The starting design was an 81-residue helical minibinder modelled against GGR24_001845, a UPF0235 protein from Hansschlegelia. Its third and fourth helices lay against an arginine-rich patch of target strands and loops.

Target sequence: MSDDPPHPFAERDGRVRLRVRVTPRASRETAGAVAVDADGCAFVPVRLTAPPVEGAANAALAAFLARALRLRKSEVVIASGETSRQKTVEFPADSATTERLRRWLEGLG

Starting design: SSLIEFLRNLVKLWKEGKKSKKEVKEEAKRKVLEELKKAKKNGEKIDGELYDEVMQLLNMIMPDDAFDEEVYAIYKEVQSQ

Folding the sequences together gives this model.
């Protein structure tokens, strides 16, 4: 078996889709090492200080990822799981953004 | 921490089918409250990373329960002492 874990993102049609799991009401905002769910799907655990209110948590997640990946906040969209702690986030994919994403993911572990 | 290890073991037993979700939820609530109230009684600050790990595990065990708001309230109270 390789030492390459499953990636928590996929690229399609010029966009990245990134799987995350949100824990609200954290003491500070941070991302943890890539984890794998029971179905074998990789995700990034993200801790946010925002309350567990749908709009607040989603806005905080978008802002957190925009800062981490050097994107505009408006470019980061919750593609699925708007009412769920398990979410898929979308943003534009170009070579620079994808490289920043890969580097960021590597630094989480 | 022994609290984190306890909670992780509950999650493990749940995933292995050895404890029900109800049992895991009840045991997790009891243990978390016991430890938080002990820290409050002793005037001890709660480590933020410990708190964050507890909240993350509770999110996994009982994502739709208001218990995490109770834990948050105790944490904020303790940290303001």
């Amino acid at each position: 078996m390789s030492d390459d874990p499953p990636h928590p993102f996929a690229e399609r049609d010029g966009r990245v889709r990134l799987r995350v799991r949100v824990t609200p009401r954290a003491s500070r905002e941070t991302a943890g090492a890539v984890a794998v769910d029971a179905d074998g799907c990789a995700f990034v655990p993200v801790r946010l200080t925002a309350p567990p209110v749908e709009g607040a948590a989603n806005a905080a997640l978008a802002a957190f990822l925009a800062r981490a990946l050097r994107l505009r906040k408006s470019e980061v969209v919750i593609a699925s799981g708007e009412t769920s702690r398990q979410k898929t986030v979308e943003f534009p994919a170009d070579s620079a953004t994808t490289e920043r994403l890969r580097r960021w993911l590597e630094g989480l572990g | 921490s022994s609290l984190i290890e306890f909670l992780r073991n509950l999650v493990k037993l749940w995933k292995e089918g050895k404890k029900s979700k109800k049992e895991v939820k009840e045991e997790a609530k009891r243990k978390v409250l016991e430890e938080l109230k002990k820290a409050k009684k002793n005037g001890e600050k709660i480590d933020g990373e410990l708190y964050d790990e507890v909240m993350q595990l509770l999110n996994m065990i009982m994502p739709d329960d208001a218990f995490d708001e109770e834990v948050y309230a105790i944490y904020k109270e303790v940290q303001s002492q």

All structures and effects described here came from computational prediction, and none was confirmed by experiment.

From helix 3, the binder's Tyr51 and Asp52 held the target loop spanning Arg25 to Ser27, Glu49 and Gln56 engaged target Arg47, and Asn59 met target residues 21 to 23 and Arg85. From helix 4, Asp68 paired with target Arg85, while Glu69 and Tyr72 met target Arg25. Each variant was compared with the reference, the best design up to that point.

The first variant combined D52E and Y72H. Asp52 had hydrogen-bonded to the side chain and backbone of target Ser27 and rested against Ala26 and Arg47, while Tyr72 lay on target Arg25. Predicted affinity fell sharply, and the binder could not be placed reliably. A longer acid may have overshot the loop, although the histidine could also have been responsible.

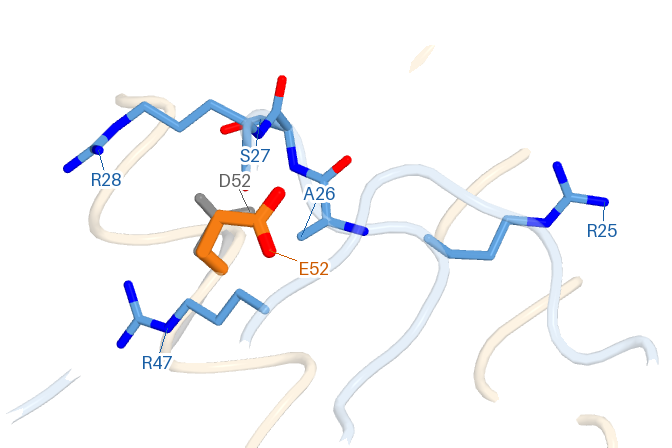
D52E overlaid on the reference pose near target Ser27 and Arg47, with the old side chain gray, the new one orange and target residues blue. Only one of the repeated predictions is pictured each time, with dashes for its possible hydrogen bonds; the discussion ignores those that don't recur across predictions.

Y51M replaced a tyrosine that hydrogen-bonded to the backbone of target Arg25 and packed against Ala26. This variant was a far poorer predicted binder, with no dependable pose. Methionine lacks both the ring and the hydroxyl, so one or both probably helped anchor the loop.

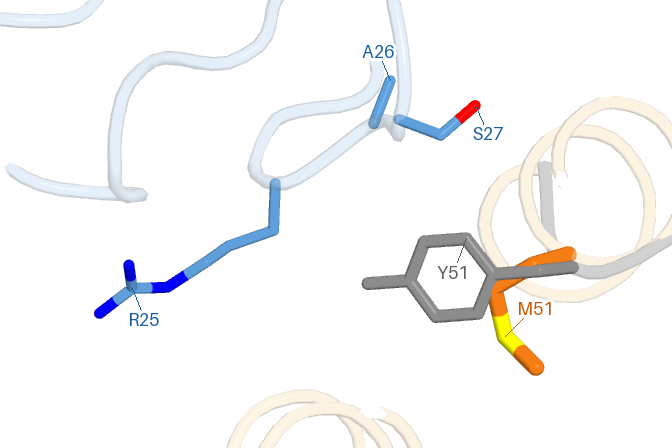
Y51M overlaid on the reference pose beside target Arg25, Ala26 and Ser27.

N59H was paired with E69D. Asn59 had hydrogen-bonded to target Arg21, Val22, Thr23 and Arg85, and Glu69 had formed a salt bridge with target Arg25 and touched Pro52. The pair was predicted to be damaging, and the binding mode became uncertain. An imidazole may have fitted the amide's network badly, or the shorter acid may have contributed.

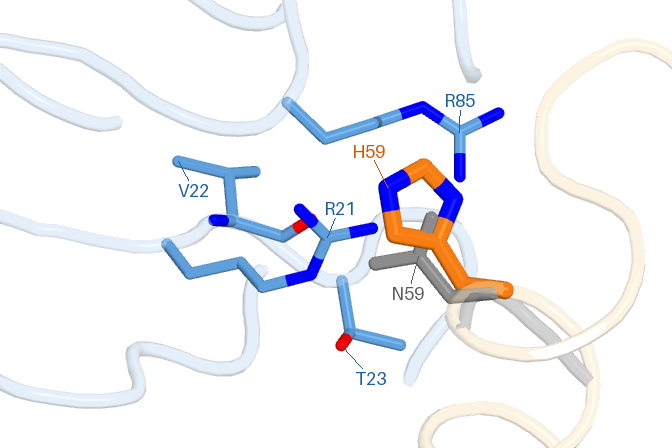
N59H overlaid on the reference pose among target Arg21, Val22, Thr23 and Arg85.

Y51S and Q56H changed the tyrosine on the target's Arg25 loop and the glutamine hydrogen-bonded to target Arg47. Predicted affinity dropped steeply, and no trustworthy complex emerged. Serine keeps a hydroxyl but lacks tyrosine's reach, which could suffice as an explanation, though the effect of His56 was not separated.

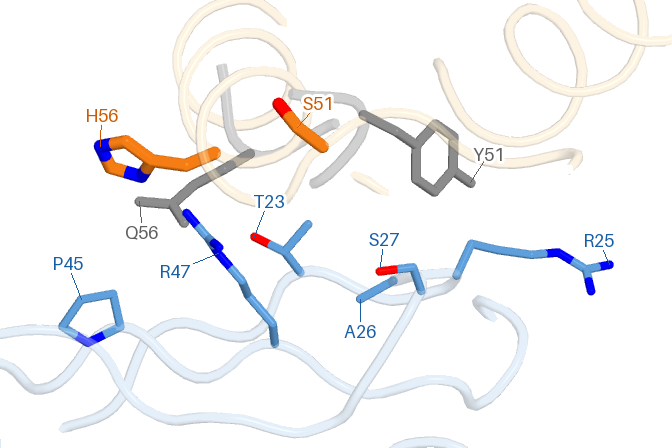
Y51S and Q56H overlaid on the reference pose near target Arg25, Ala26 and Arg47.

Q56K and D68E altered the binder's partners for target Arg47 and Arg85, respectively. Together they were predicted to be tolerated, without displacing the reference. Lys56 found no stable partner, whereas Glu68 bridged both Arg25 and Arg85. The pose shifted, and binder Asp52 took over the Arg47 salt bridge from Glu49. Gains and losses may have cancelled.

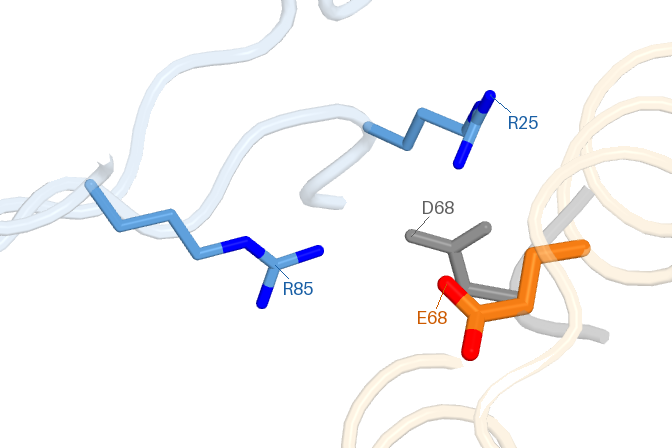
D68E with target Arg25 and Arg85.

E49W and D52E came next, removing the Glu49 salt bridge to target Arg47 and lengthening the aspartate at target Ser27. The result was a much poorer predicted binder whose position was unresolved. Lost charge pairing and a disturbed loop contact were both plausible causes.

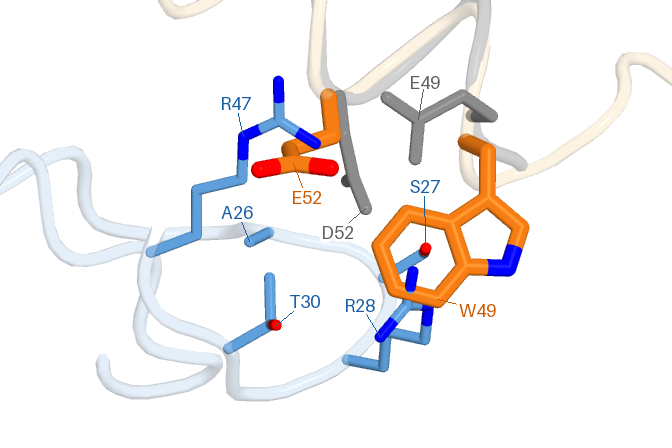
E49W and D52E overlaid on the reference pose near target Ser27, Arg28 and Arg47.

N59Y and Y72R replaced the asparagine beside target Thr23 and the ring lying on target Arg25. They were predicted to be highly damaging, and no convincing pose remained. Tyrosine may have been too bulky for the asparagine's site, and Arg72 would have brought like charges together.

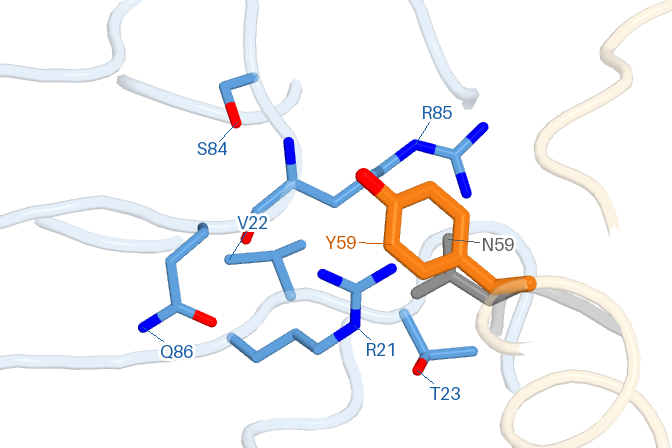
N59Y overlaid on the reference pose near target Arg21, Thr23 and Arg85.

V11Y changed a helix 1 valine that had no persistent contact with the target. Predicted affinity rose markedly, and this variant became the reference. Tyr11 made no lasting contact either, while binder Asn59 gained a hydrogen bond to target Arg21 and lost its Arg85 bond and Thr23 packing. These changes did not clearly explain the gain, which may have been indirect.

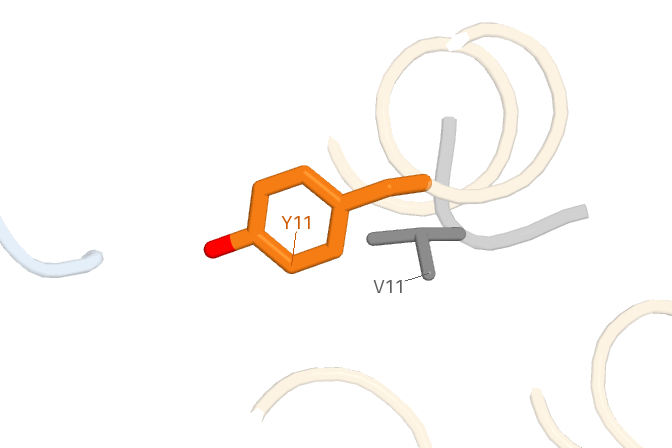
V11Y, with no target residue close enough to be drawn.

D52S and Y72L altered the aspartate bonded to target Ser27 and the tyrosine that now both packed against and hydrogen-bonded to target Arg25. This was a far poorer predicted binder, and its placement was unreliable. The loss of a carboxylate and an aromatic ring probably left this basic loop poorly matched.

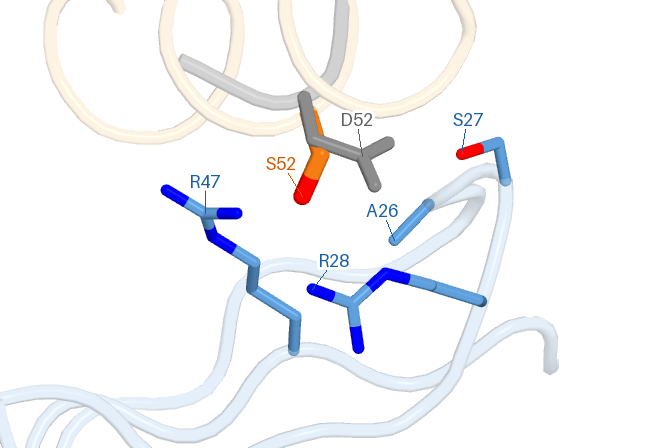
D52S overlaid on the reference pose near target Ala26, Ser27, Arg28 and Arg47.

W14L and P63G replaced a helix 1 tryptophan with no regular target contact and a loop proline that only grazed target Arg21 and Arg85. The pair was predicted to be advantageous and was carried forward. The Gly63 backbone hydrogen-bonded to Arg21, and binder Asn59 regained its packing on target Thr23. A more flexible loop may have allowed this, but a contribution from Leu14, which stayed off the target, could not be excluded.

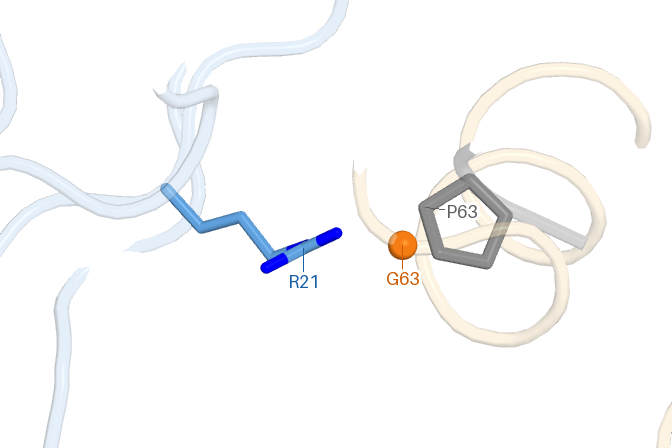
P63G beside target Arg21.

K15I replaced a helix 1 lysine resting on target Ala38. Predicted affinity was essentially unchanged, so the reference stood. Ile15 touched both Asp37 and Ala38, and binder Gln56 packed against target Arg47, but Gly48 and Tyr51 lost their hold on the target's Arg25 to Ser27 loop, perhaps offsetting the gains.

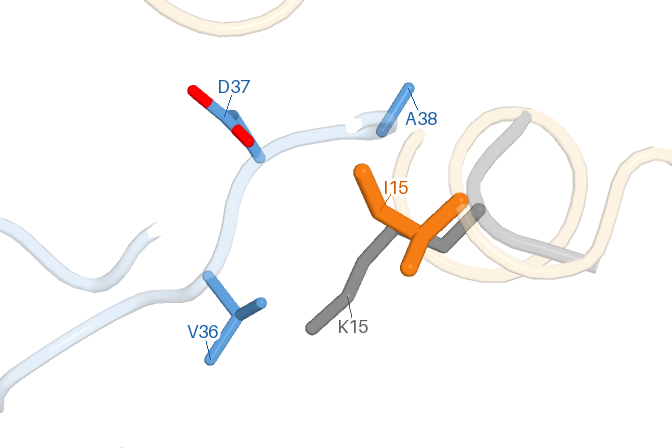
K15I near target Val36, Asp37 and Ala38, with the earlier binder overlaid on the new pose.

F67W enlarged a loop residue that only brushed target Arg85. The mutation was predicted to be severely damaging. Trp67 remained equally marginal, and binder Tyr51 lost its packing on target Ala26. So small a change did not account for the effect, though the indole may have strained the binder's loop.

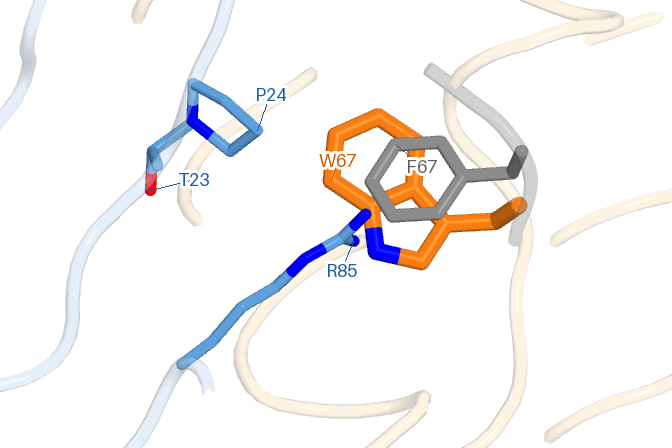
F67W near target Thr23, Pro24 and Arg85.

E53D accompanied D68E. Glu53 had scarcely reached target Arg47, and Asp68 had paired with target Arg85 while packing on Pro24 and Pro52. Predicted affinity fell a long way. Asp53 formed a salt bridge with Arg47 and Glu68 kept the one with Arg85, but the proline packing disappeared, as did the Gly63 bond to target Arg21. Added charge pairing apparently could not compensate.

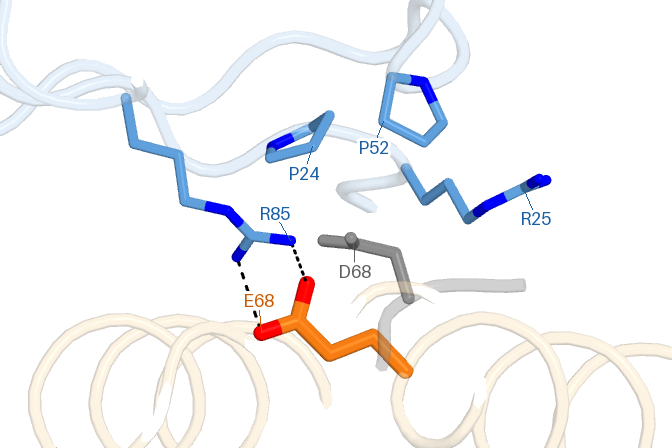
D68E among target Pro24, Arg25, Pro52 and Arg85.

D52A and Y72L removed the carboxylate, now bonded to both Ser27 and Arg28 of the target, and the ring on target Arg25. The variant was a much poorer predicted binder and lacked a well-defined pose. Alanine offers no side-chain hydrogen bonds, a likely cause, although position 52 was again not changed alone.

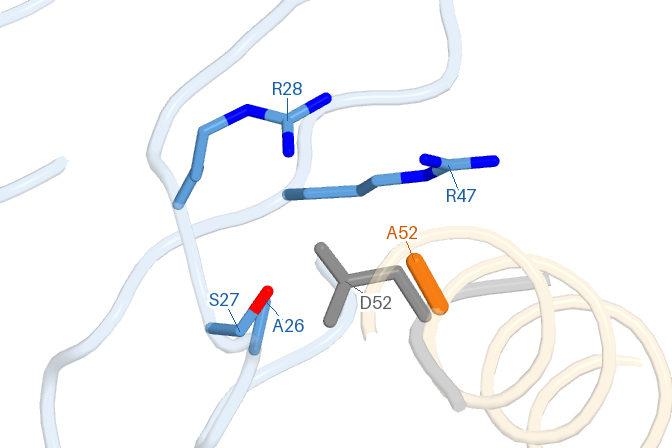
D52A overlaid on the reference pose near target Ala26, Ser27, Arg28 and Arg47.

E53Q and F67W changed residues at the fringes of target Arg47 and Arg85, respectively. Predicted affinity declined sharply. Gln53 stayed peripheral, and Trp67 now packed against Arg85. Given the result with F67W alone, the tryptophan was the likelier cause despite its closer contact.

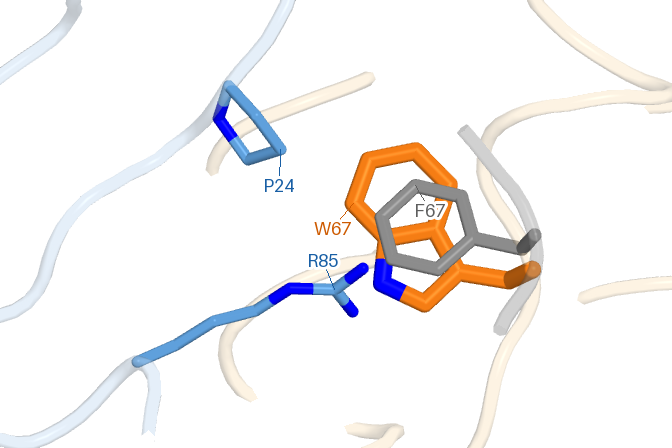
F67W beside target Pro24 and Arg85.

D68E and E69D exchanged the lengths of the acids paired with target Arg85 and Arg25, both of which also touched target Pro52. This gave a poorer predicted binder. Both salt bridges survived, Glu68 traded Pro52 for packing on Arg25, and binder Glu53 gained a bridge to target Arg47. The contacts offered no clear explanation.

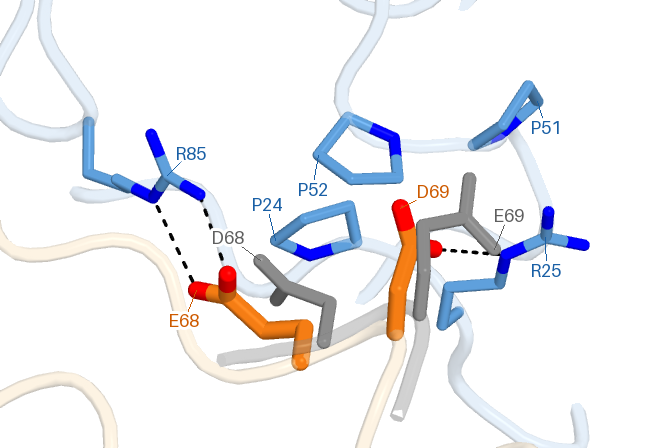
D68E and E69D near target Pro24, Arg25, Pro52 and Arg85.

K15I and D68E together replaced the lysine on target Ala38 and the aspartate at target Pro24, Pro52 and Arg85. This was a better predicted binder and became the reference. Ile15 covered Asp37 and Ala38, while Glu68 kept its salt bridge and packed on Pro24 and Arg85. Because K15I alone had been neutral, Glu68 probably helped in this setting, though it was never tested by itself.

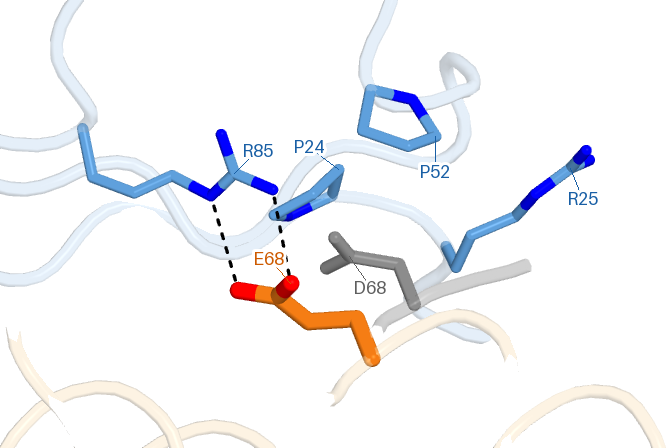
D68E with target Pro24, Arg25, Pro52 and Arg85.

That variant, carrying V11Y, W14L, K15I, P63G and D68E, was the best overall and a far better predicted binder than the starting design. In its confidently modelled interface, Tyr11 hydrogen-bonded to the backbone of target Val36, and binder Met55 and Met60 packed on target Thr23 and Phe43, respectively.

Final design: SSLIEFLRNLYKLLIEGKKSKKEVKEEAKRKVLEELKKAKKNGEKIDGELYDEVMQLLNMIMGDDAFEEEVYAIYKEVQSQ

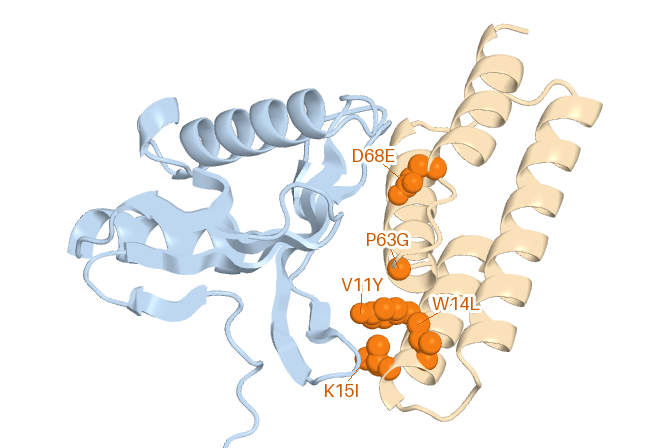
The final complex, with the target pale blue, the binder pale orange and side chains differing from the start shown as orange spheres.

Overall, the predictions favored acidic and aromatic side chains of suitable reach against the target's arginines and exposed backbone. Binder Tyr51 at the Arg25 loop had the most direct support. Variants changing only several residues at once also argued for keeping the short Asp52 at target Ser27, the compact amide of Asn59 at Val22 and Thr23, and Glu69 and Tyr72 at Arg25. Acids at binder positions 49 and 68 complemented target Arg47 and Arg85, with the benefit of Glu68 depending on context. At the edges, the predictions favored Tyr11, Gly63 together with Leu14, and Ile15 together with Glu68. They disfavored tryptophan at position 67, replacing the loop-binding tyrosine or aspartate, and relying on extra salt bridges at the expense of packing and backbone hydrogen bonds.